# Reshaping a minibinder against a bacterial DUF1499 protein

The target is a bacterial DUF1499 domain-containing protein, or possibly one domain of it: MVSEAPGKLTPCPDTPNCVSSLAGDKNHFIEPISYEGEKAVAQHELLGVLNSFNRVRIVEIEEDYIHAEFVSFIFRFVDDVEFYFDNAKKLIQVRSASRTGYSDLGVNRRRIEEIRKQFDQKEQPS

The starting design is a minibinder of 84 residues: MELVPLSIYDENGNLLDVKEIKKYYDFDDAFEIVAKRFGLDPVEVLKADEKYIKALFYSEESDRYFVISVDLETLDAKLYKYKN

Predicted structure:
Amino acid sequence: MVSEAPGKLTPCPDTPNCVSSLAGDKNHFIEPISYEGEKAVAQHELLGVLNSFNRVRIVEIEEDYIHAEFVSFIFRFVDDVEFYFDNAKKLIQVRSASRTGYSDLGVNRRRIEEIRKQFDQKEQPS
Amino acid sequence: MELVPLSIYDENGNLLDVKEIKKYYDFDDAFEIVAKRFGLDPVEVLKADEKYIKALFYSEESDRYFVISVDLETLDAKLYKYKN
């Protein structure tokens, strides 16, 4: 049985304001986040990282999925940041995208990189 | 969790204040810190490119408009009265 792509992580549009670990092209691609151990522990740790950011709202939490909104202070629009836990591979697939606007000035990529950095600092040895 | 300085200058290069900002890549935090420090409300973005973002702000206290400009490389900020 072949695992399907996560249904909640839709492909990036052809705009420069989206990054995804499921993207096939380098302009939208970003590395997934690796974890070890139990999915529930990794999810708890990720939620802690997300709540440390300013202007974040956790919109939805499901067994394998988290959706957060980040609200821009000066642009007054919302970025959607989504996480899908592929427990078989111990990977968190990610998507970070602006709802509107022409360019995100690299914000979505930098946000995911900072989230990974803080999450990896909490990583447990295997 | 690492804190770095956010230096705030006037248009002539005089230092107005220094705040601390978390070292992560969200230039919105710099704008929010400066706006809070000086009692300013966001109005609109005036210019944005890879080097800096300029945005218009309003002061209820002085009934005046100000510009905050943030350098995206350094996160240094400039604050000055809005007038061409």

The site combines a greasy stretch of target loop (F73, I74 and F75) with the nearby F53, N54, R55 and S72, and a patch formed by L105 and the helical residues V107, R110 and E114. The binder meets it mainly with its first helix, the preceding loop, and its third and fourth strands. All structures and outcomes here are model predictions, and experiments might show something different.

## Round 1: V45E and Y52E

Binder V45, in the third strand, rests against target I74 and F75. Y52, in the fourth strand, has no lasting contact with the target. Both become glutamate.

The modelled interface improves, and this becomes the best design so far. E45 keeps F75 but loses I74, while E52 stays clear of the target. The binder also shifts: D26 gains a salt bridge to target R110, Y25 moves from R110 to E114, Y24 leaves E114, and K22 loses its hydrogen bond to the target's S52 backbone. The new charge pair may help, but neither mutation can be credited alone.

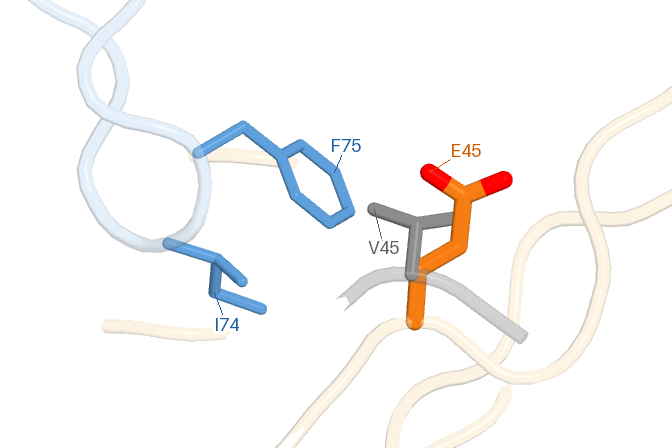
V45E beside target I74 and F75, with the old side chain in gray, the new one in orange and target residues in blue. Dashes in these pictures mark polar contacts in a single prediction; some don't hold up in repeat predictions, and the text doesn't count them.

## Round 2: D26P, D29S and A35S

All three mutations fall in the binder's first helix. D26 pairs with target R110, D29 hydrogen-bonds to N54 and forms a salt bridge with R55, and A35 lies against F73.

This variant is predicted to bind more tightly, and all three mutations are carried forward. P26 only grazes R110, S29 has no steady partner, and S35 still meets F73. The pose moves again, bringing binder M1 onto target F53 and E114 and placing binder E2 near the like-charged E114. Binder K23 moves away from the like-charged K117, Y25 leaves E114, and F27 leaves V107.

Proline often suits the start of a helix, so a steadier helix and the new M1 packing may outweigh the lost salt bridges.

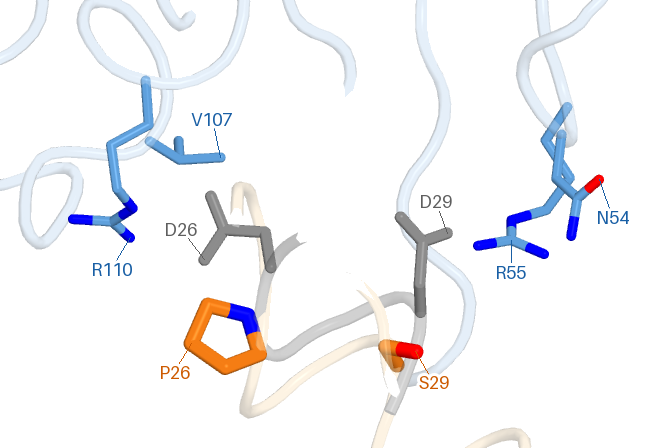
D26P and D29S with target N54, R55, V107 and R110.

## Round 3: S62E and K81P

Binder S62 sits in a loop and K81 in the sixth strand. Neither touches the target consistently.

The modelled interface deteriorates sharply, with no reliable placement of the binder, so both mutations are dropped. Contacts do not explain this. Proline lacks a backbone NH and can disrupt a strand, which makes damage to the fold one possibility, though S62E could also contribute.

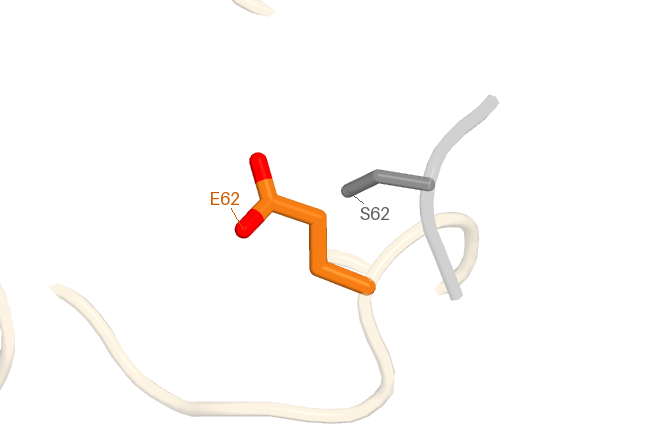
S62E, with no target residue close enough to be drawn.

## Round 4: D41E, I53V and K81P

Binder D41, in the third strand, and K81 have no regular target partners. I53, in the fourth strand, brushes target L105.

The variant is expected to be a much weaker binder, and its position on the target is uncertain. The round 2 design stays. K81P again accompanies a large loss, but two other changes come with it, and very little direct contact is at stake.

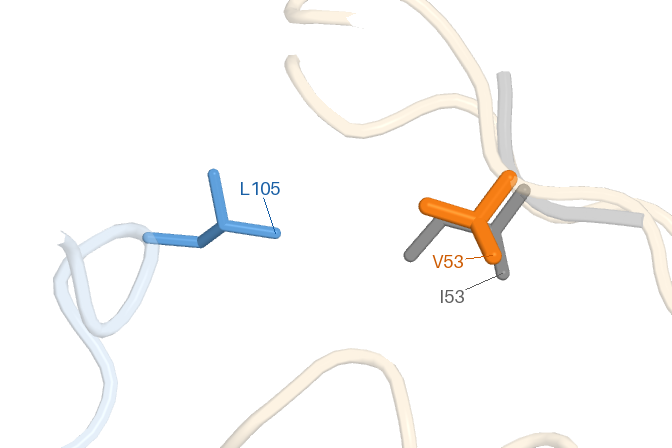
I53V near target L105, with the variant laid onto the earlier design's pose.

## Round 5: D41E and I53V

This round repeats two of those mutations and leaves K81 intact. Binder D41, which has no steady target contact, grows by one carbon, and I53, at the edge of target L105, shrinks by one.

The pair is computed to be strongly unfavorable, again without a dependable pose, and is discarded. The previous loss therefore does not require K81P. The contacts offer no explanation, and this round cannot separate the two mutations.

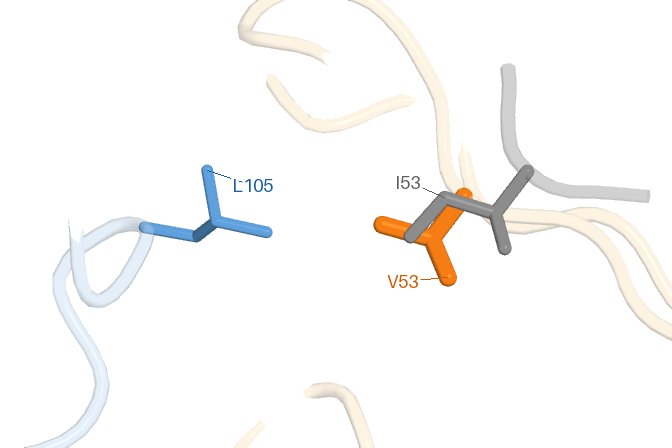
I53V next to target L105.

## Round 6: D28M, E44Y and E45V

Binder D28 forms a salt bridge with target R55, lies against S72 and F73, and hydrogen-bonds to the backbone of F73 and I74. In the third strand, E44 skims target F75 and E45 leans on it.

Binding is predicted to be far weaker, with no settled pose, and nothing is kept. Methionine cannot reproduce aspartate's charge pairing or its grip on the loop backbone, making D28M a plausible cause. E45V restores the starting residue, although in a changed setting.

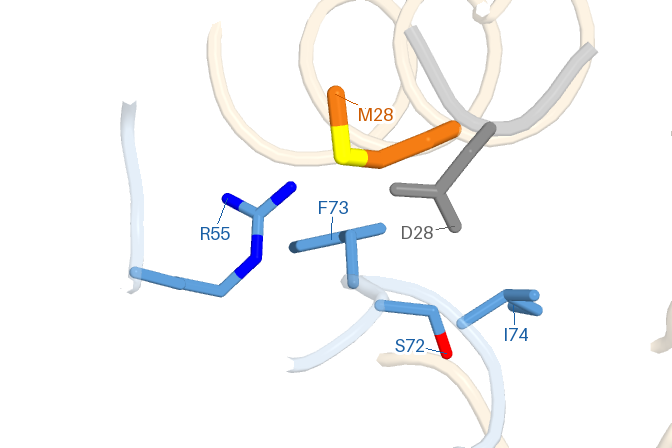
D28M, overlaid on the earlier pose, with target R55, S72, F73 and I74.

## Round 7: I21V and S62E

Binder I21, in the second strand, and the loop residue S62 both lack stable contact with the target.

The modelled interface deteriorates badly, leaving the binder's placement unresolved, and the best design so far stands. S62E has now appeared in two large losses, always with another mutation. No lost contact accounts for the result.

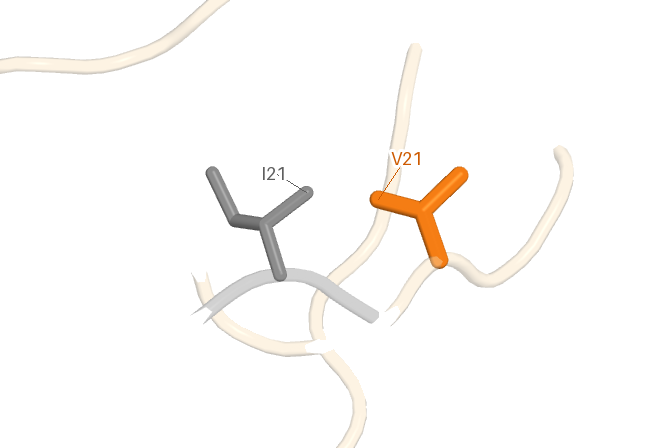
I21V, overlaid on the earlier pose, with no target residue within drawing range.

## Round 8: D41E, R64Q and K81P

These mutations affect the binder's third, fifth and sixth strands. None of the original side chains holds on to the target.

The combination is computed to be highly unfavorable, yields no trustworthy pose, and is set aside. D41E and K81P both recur from earlier losses. An indirect effect on the binder's sheet is conceivable, but the contacts are silent on the cause.

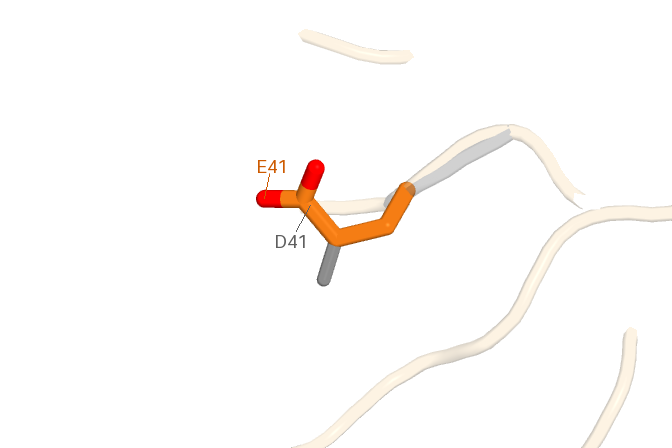
D41E, overlaid on the earlier pose, with no target residue near enough to show.

## Round 9: M1I and K22S

Binder M1 lies against target F53 and E114. K22, in the second strand, makes only glancing contact with N54.

A much weaker binder is expected, one with no clear position on the target, so M1 and K22 remain. Methionine's flexible, unbranched chain may fit between F53 and E114 better than branched isoleucine does, although K22S is not ruled out.

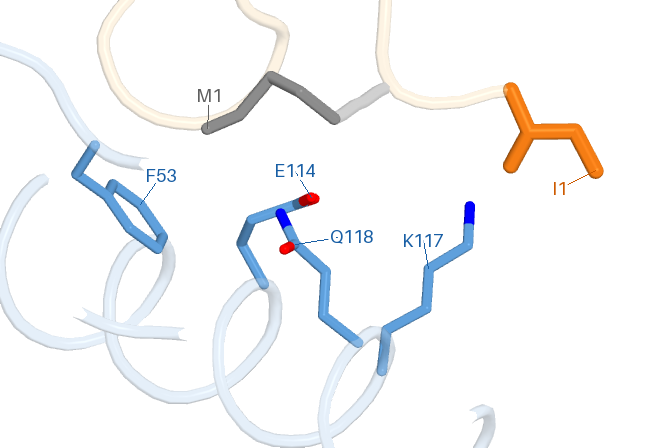
M1I, overlaid on the earlier pose, with target F53, E114, K117 and Q118.

## Round 10: E44Q, E45A and L72F

Binder E44 lightly touches target F75, while E45 sits against that ring. L72, in a binder loop, just reaches target L105.

The variant is predicted to bind much more weakly, its pose is unreliable, and it is not retained. Alanine may offer F75 too little surface. However, the two acidic charges also disappear and position 72 gains bulk, so the cause remains open.

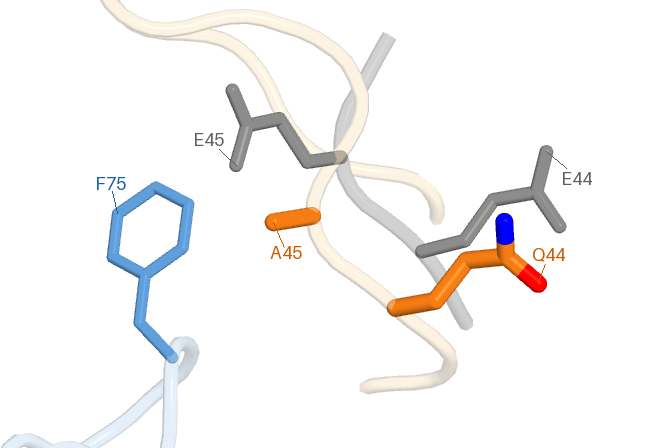
E45A and E44Q beside target F75.

## Round 11: D28W and A55D

Binder D28 links target R55 to the S72–I74 stretch. Binder A55, in the fourth strand, nestles against target I74 and F75.

The modelled interface deteriorates severely, no convincing pose emerges, and both mutations are rejected. Either is a reasonable suspect: tryptophan replaces a compact hydrogen-bond acceptor with a large ring, while aspartate at 55 would press a charge against greasy side chains.

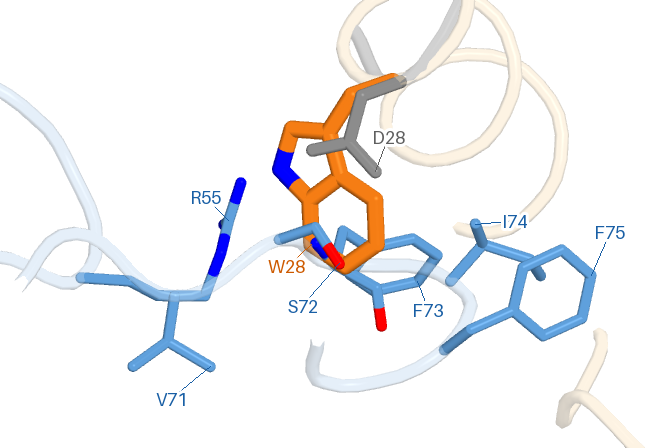
D28W, overlaid on the earlier pose, with target R55, V71, S72, F73, I74 and F75.

## Round 12: E2M and E32N

Binder E2 forms a salt bridge with target K117 while sitting near the like-charged E114. E32, in the first helix, pairs with target R55 and lies along F73.

These changes are computed to be very unfavorable and are dropped, with the binder's location left in doubt. Both remove the charge needed for a salt bridge, which probably costs more than is gained by easing repulsion from E114.

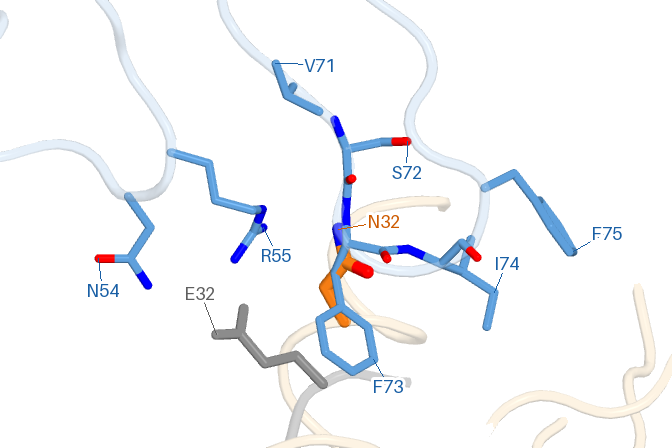
E32N, overlaid on the earlier pose, with target N54, R55 and V71 through F75.

## Round 13: P26D, D28N and E32L

Binder P26, in faint contact with target R110, reverts to aspartate. D28 and E32 both pair with target R55 and touch F73, and D28 also holds the loop backbone.

The result is expected to be a far weaker binder, lacking a well-defined pose, and the round 2 design remains. Asparagine is close to aspartate in shape, and leucine could still cover F73, but neither is charged. Leaving R55 without these acidic partners is a likely cause, though the proline is lost too.

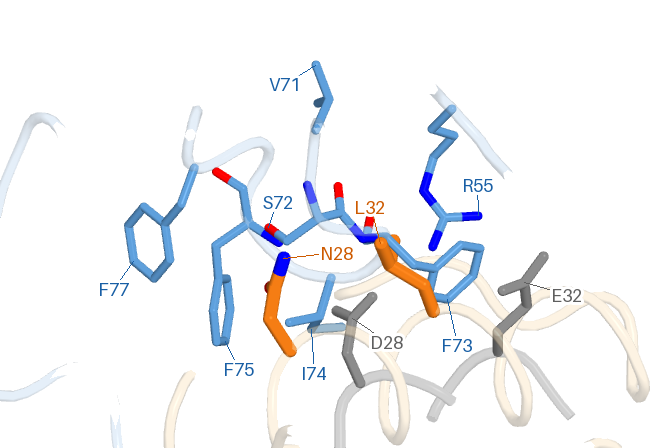
D28N and E32L, overlaid on the earlier pose, with target R55, V71 through F75, and F77.

## Round 14: E45F and F57T

Binder E45 contacts target F75, and F57, in the fourth strand, covers target I74.

Predicted binding weakens greatly, the binder cannot be placed with confidence, and neither mutation survives. Threonine probably leaves I74 poorly covered. A new ring at position 45 does not rescue the design, though its own effect is unknown.

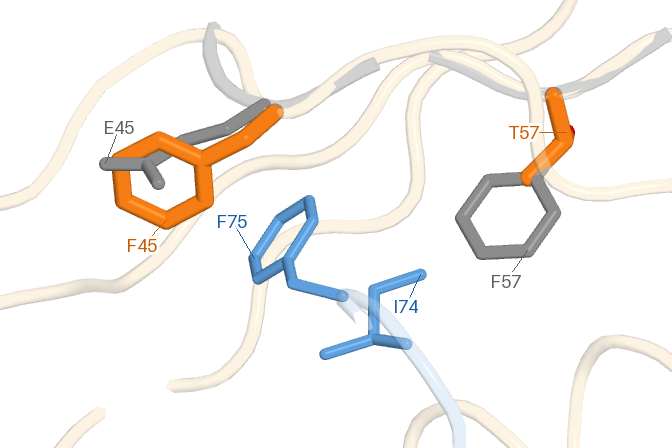
E45F and F57T, overlaid on the earlier pose, with target I74 and F75.

## Round 15: M1H, F31L and E32Y

Binder M1 rests on target F53 and E114, and F31 on F73 and I74. E32 bridges to R55 while touching F73.

The modelled interface deteriorates steeply and has no credible pose, so the best design so far is unchanged. Histidine is more polar and rigid than methionine, leucine offers less surface than phenylalanine, and tyrosine lacks glutamate's charge. Any of these could be responsible.

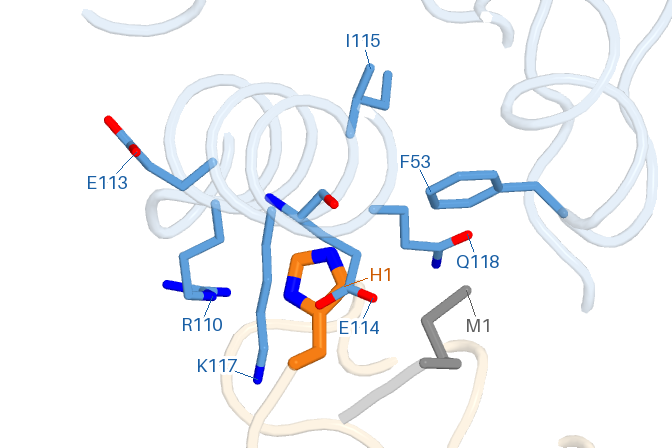
M1H, overlaid on the earlier pose, with target F53, R110, E113, E114, I115, K117 and Q118.

## Round 16: I53V and E61K

Binder I53 has marginal contact with target L105. E61, in a loop, has no persistent target partner.

This variant is predicted to bind more tightly and becomes the best design so far. V53 still only brushes L105, and K61 stays out of contact. Elsewhere, binder F27 regains target V107 as Y24 lets go of it. The mutated residues' own contacts do not explain the gain. Valine is evidently tolerated at 53 here, which shifts suspicion in round 5 toward D41E or the combination.

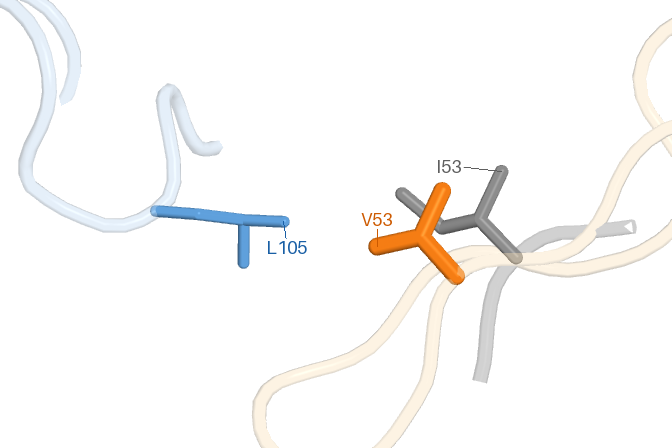
I53V alongside target L105.

## The final design

The overall best is the round 16 design: MELVPLSIYDENGNLLDVKEIKKYYPFDSAFEIVSKRFGLDPVEELKADEKEVKALFYSEKSDRYFVISVDLETLDAKLYKYKN

It carries D26P, D29S, A35S, V45E, Y52E, I53V and E61K. It is predicted to bind far more tightly than the starting design, with a confidently modelled interface.

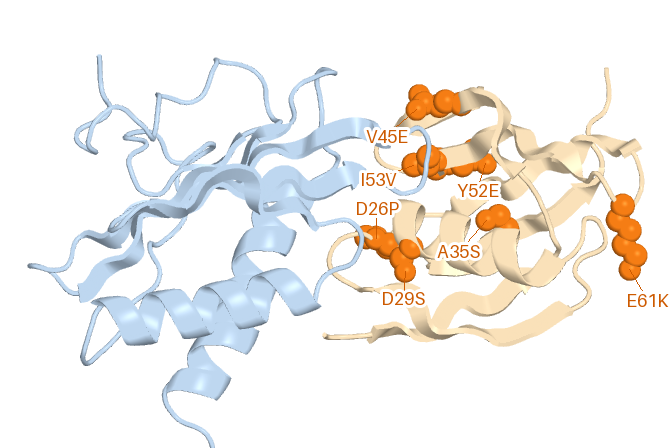
The final complex, with the target in pale blue, the binder in pale orange, and side chains that differ from the start as orange spheres.

## What this target wants

The predictions favor nonpolar cover for the target's F73–F75 loop. Binder F31 and F57 supply rings, P42 and the small A55 add close packing, and S35 and E45 also touch the loop. Beside it, they favor acidic partners for target R55: a compact aspartate at 28, which also holds the loop backbone, and a glutamate at 32, which also reaches F73.

Across the rest of the site, the favored design sets aromatic Y24 against target F53, R110 and R111, Y25 against S72 and V107, and F27 against L105 and V107. Flexible M1 meets F53 and E114, and acidic E2 pairs with K117. The starting aspartates at 26 and 29 appear dispensable.

The predictions argue against neutralizing positions 2, 28 or 32, replacing M1, shrinking F31 or F57, or putting a charge at 55. They also warrant caution with D41E, S62E and K81P, despite the lack of steady target contact at those positions. Every mutation was tried in company, so these preferences remain inferences from combinations.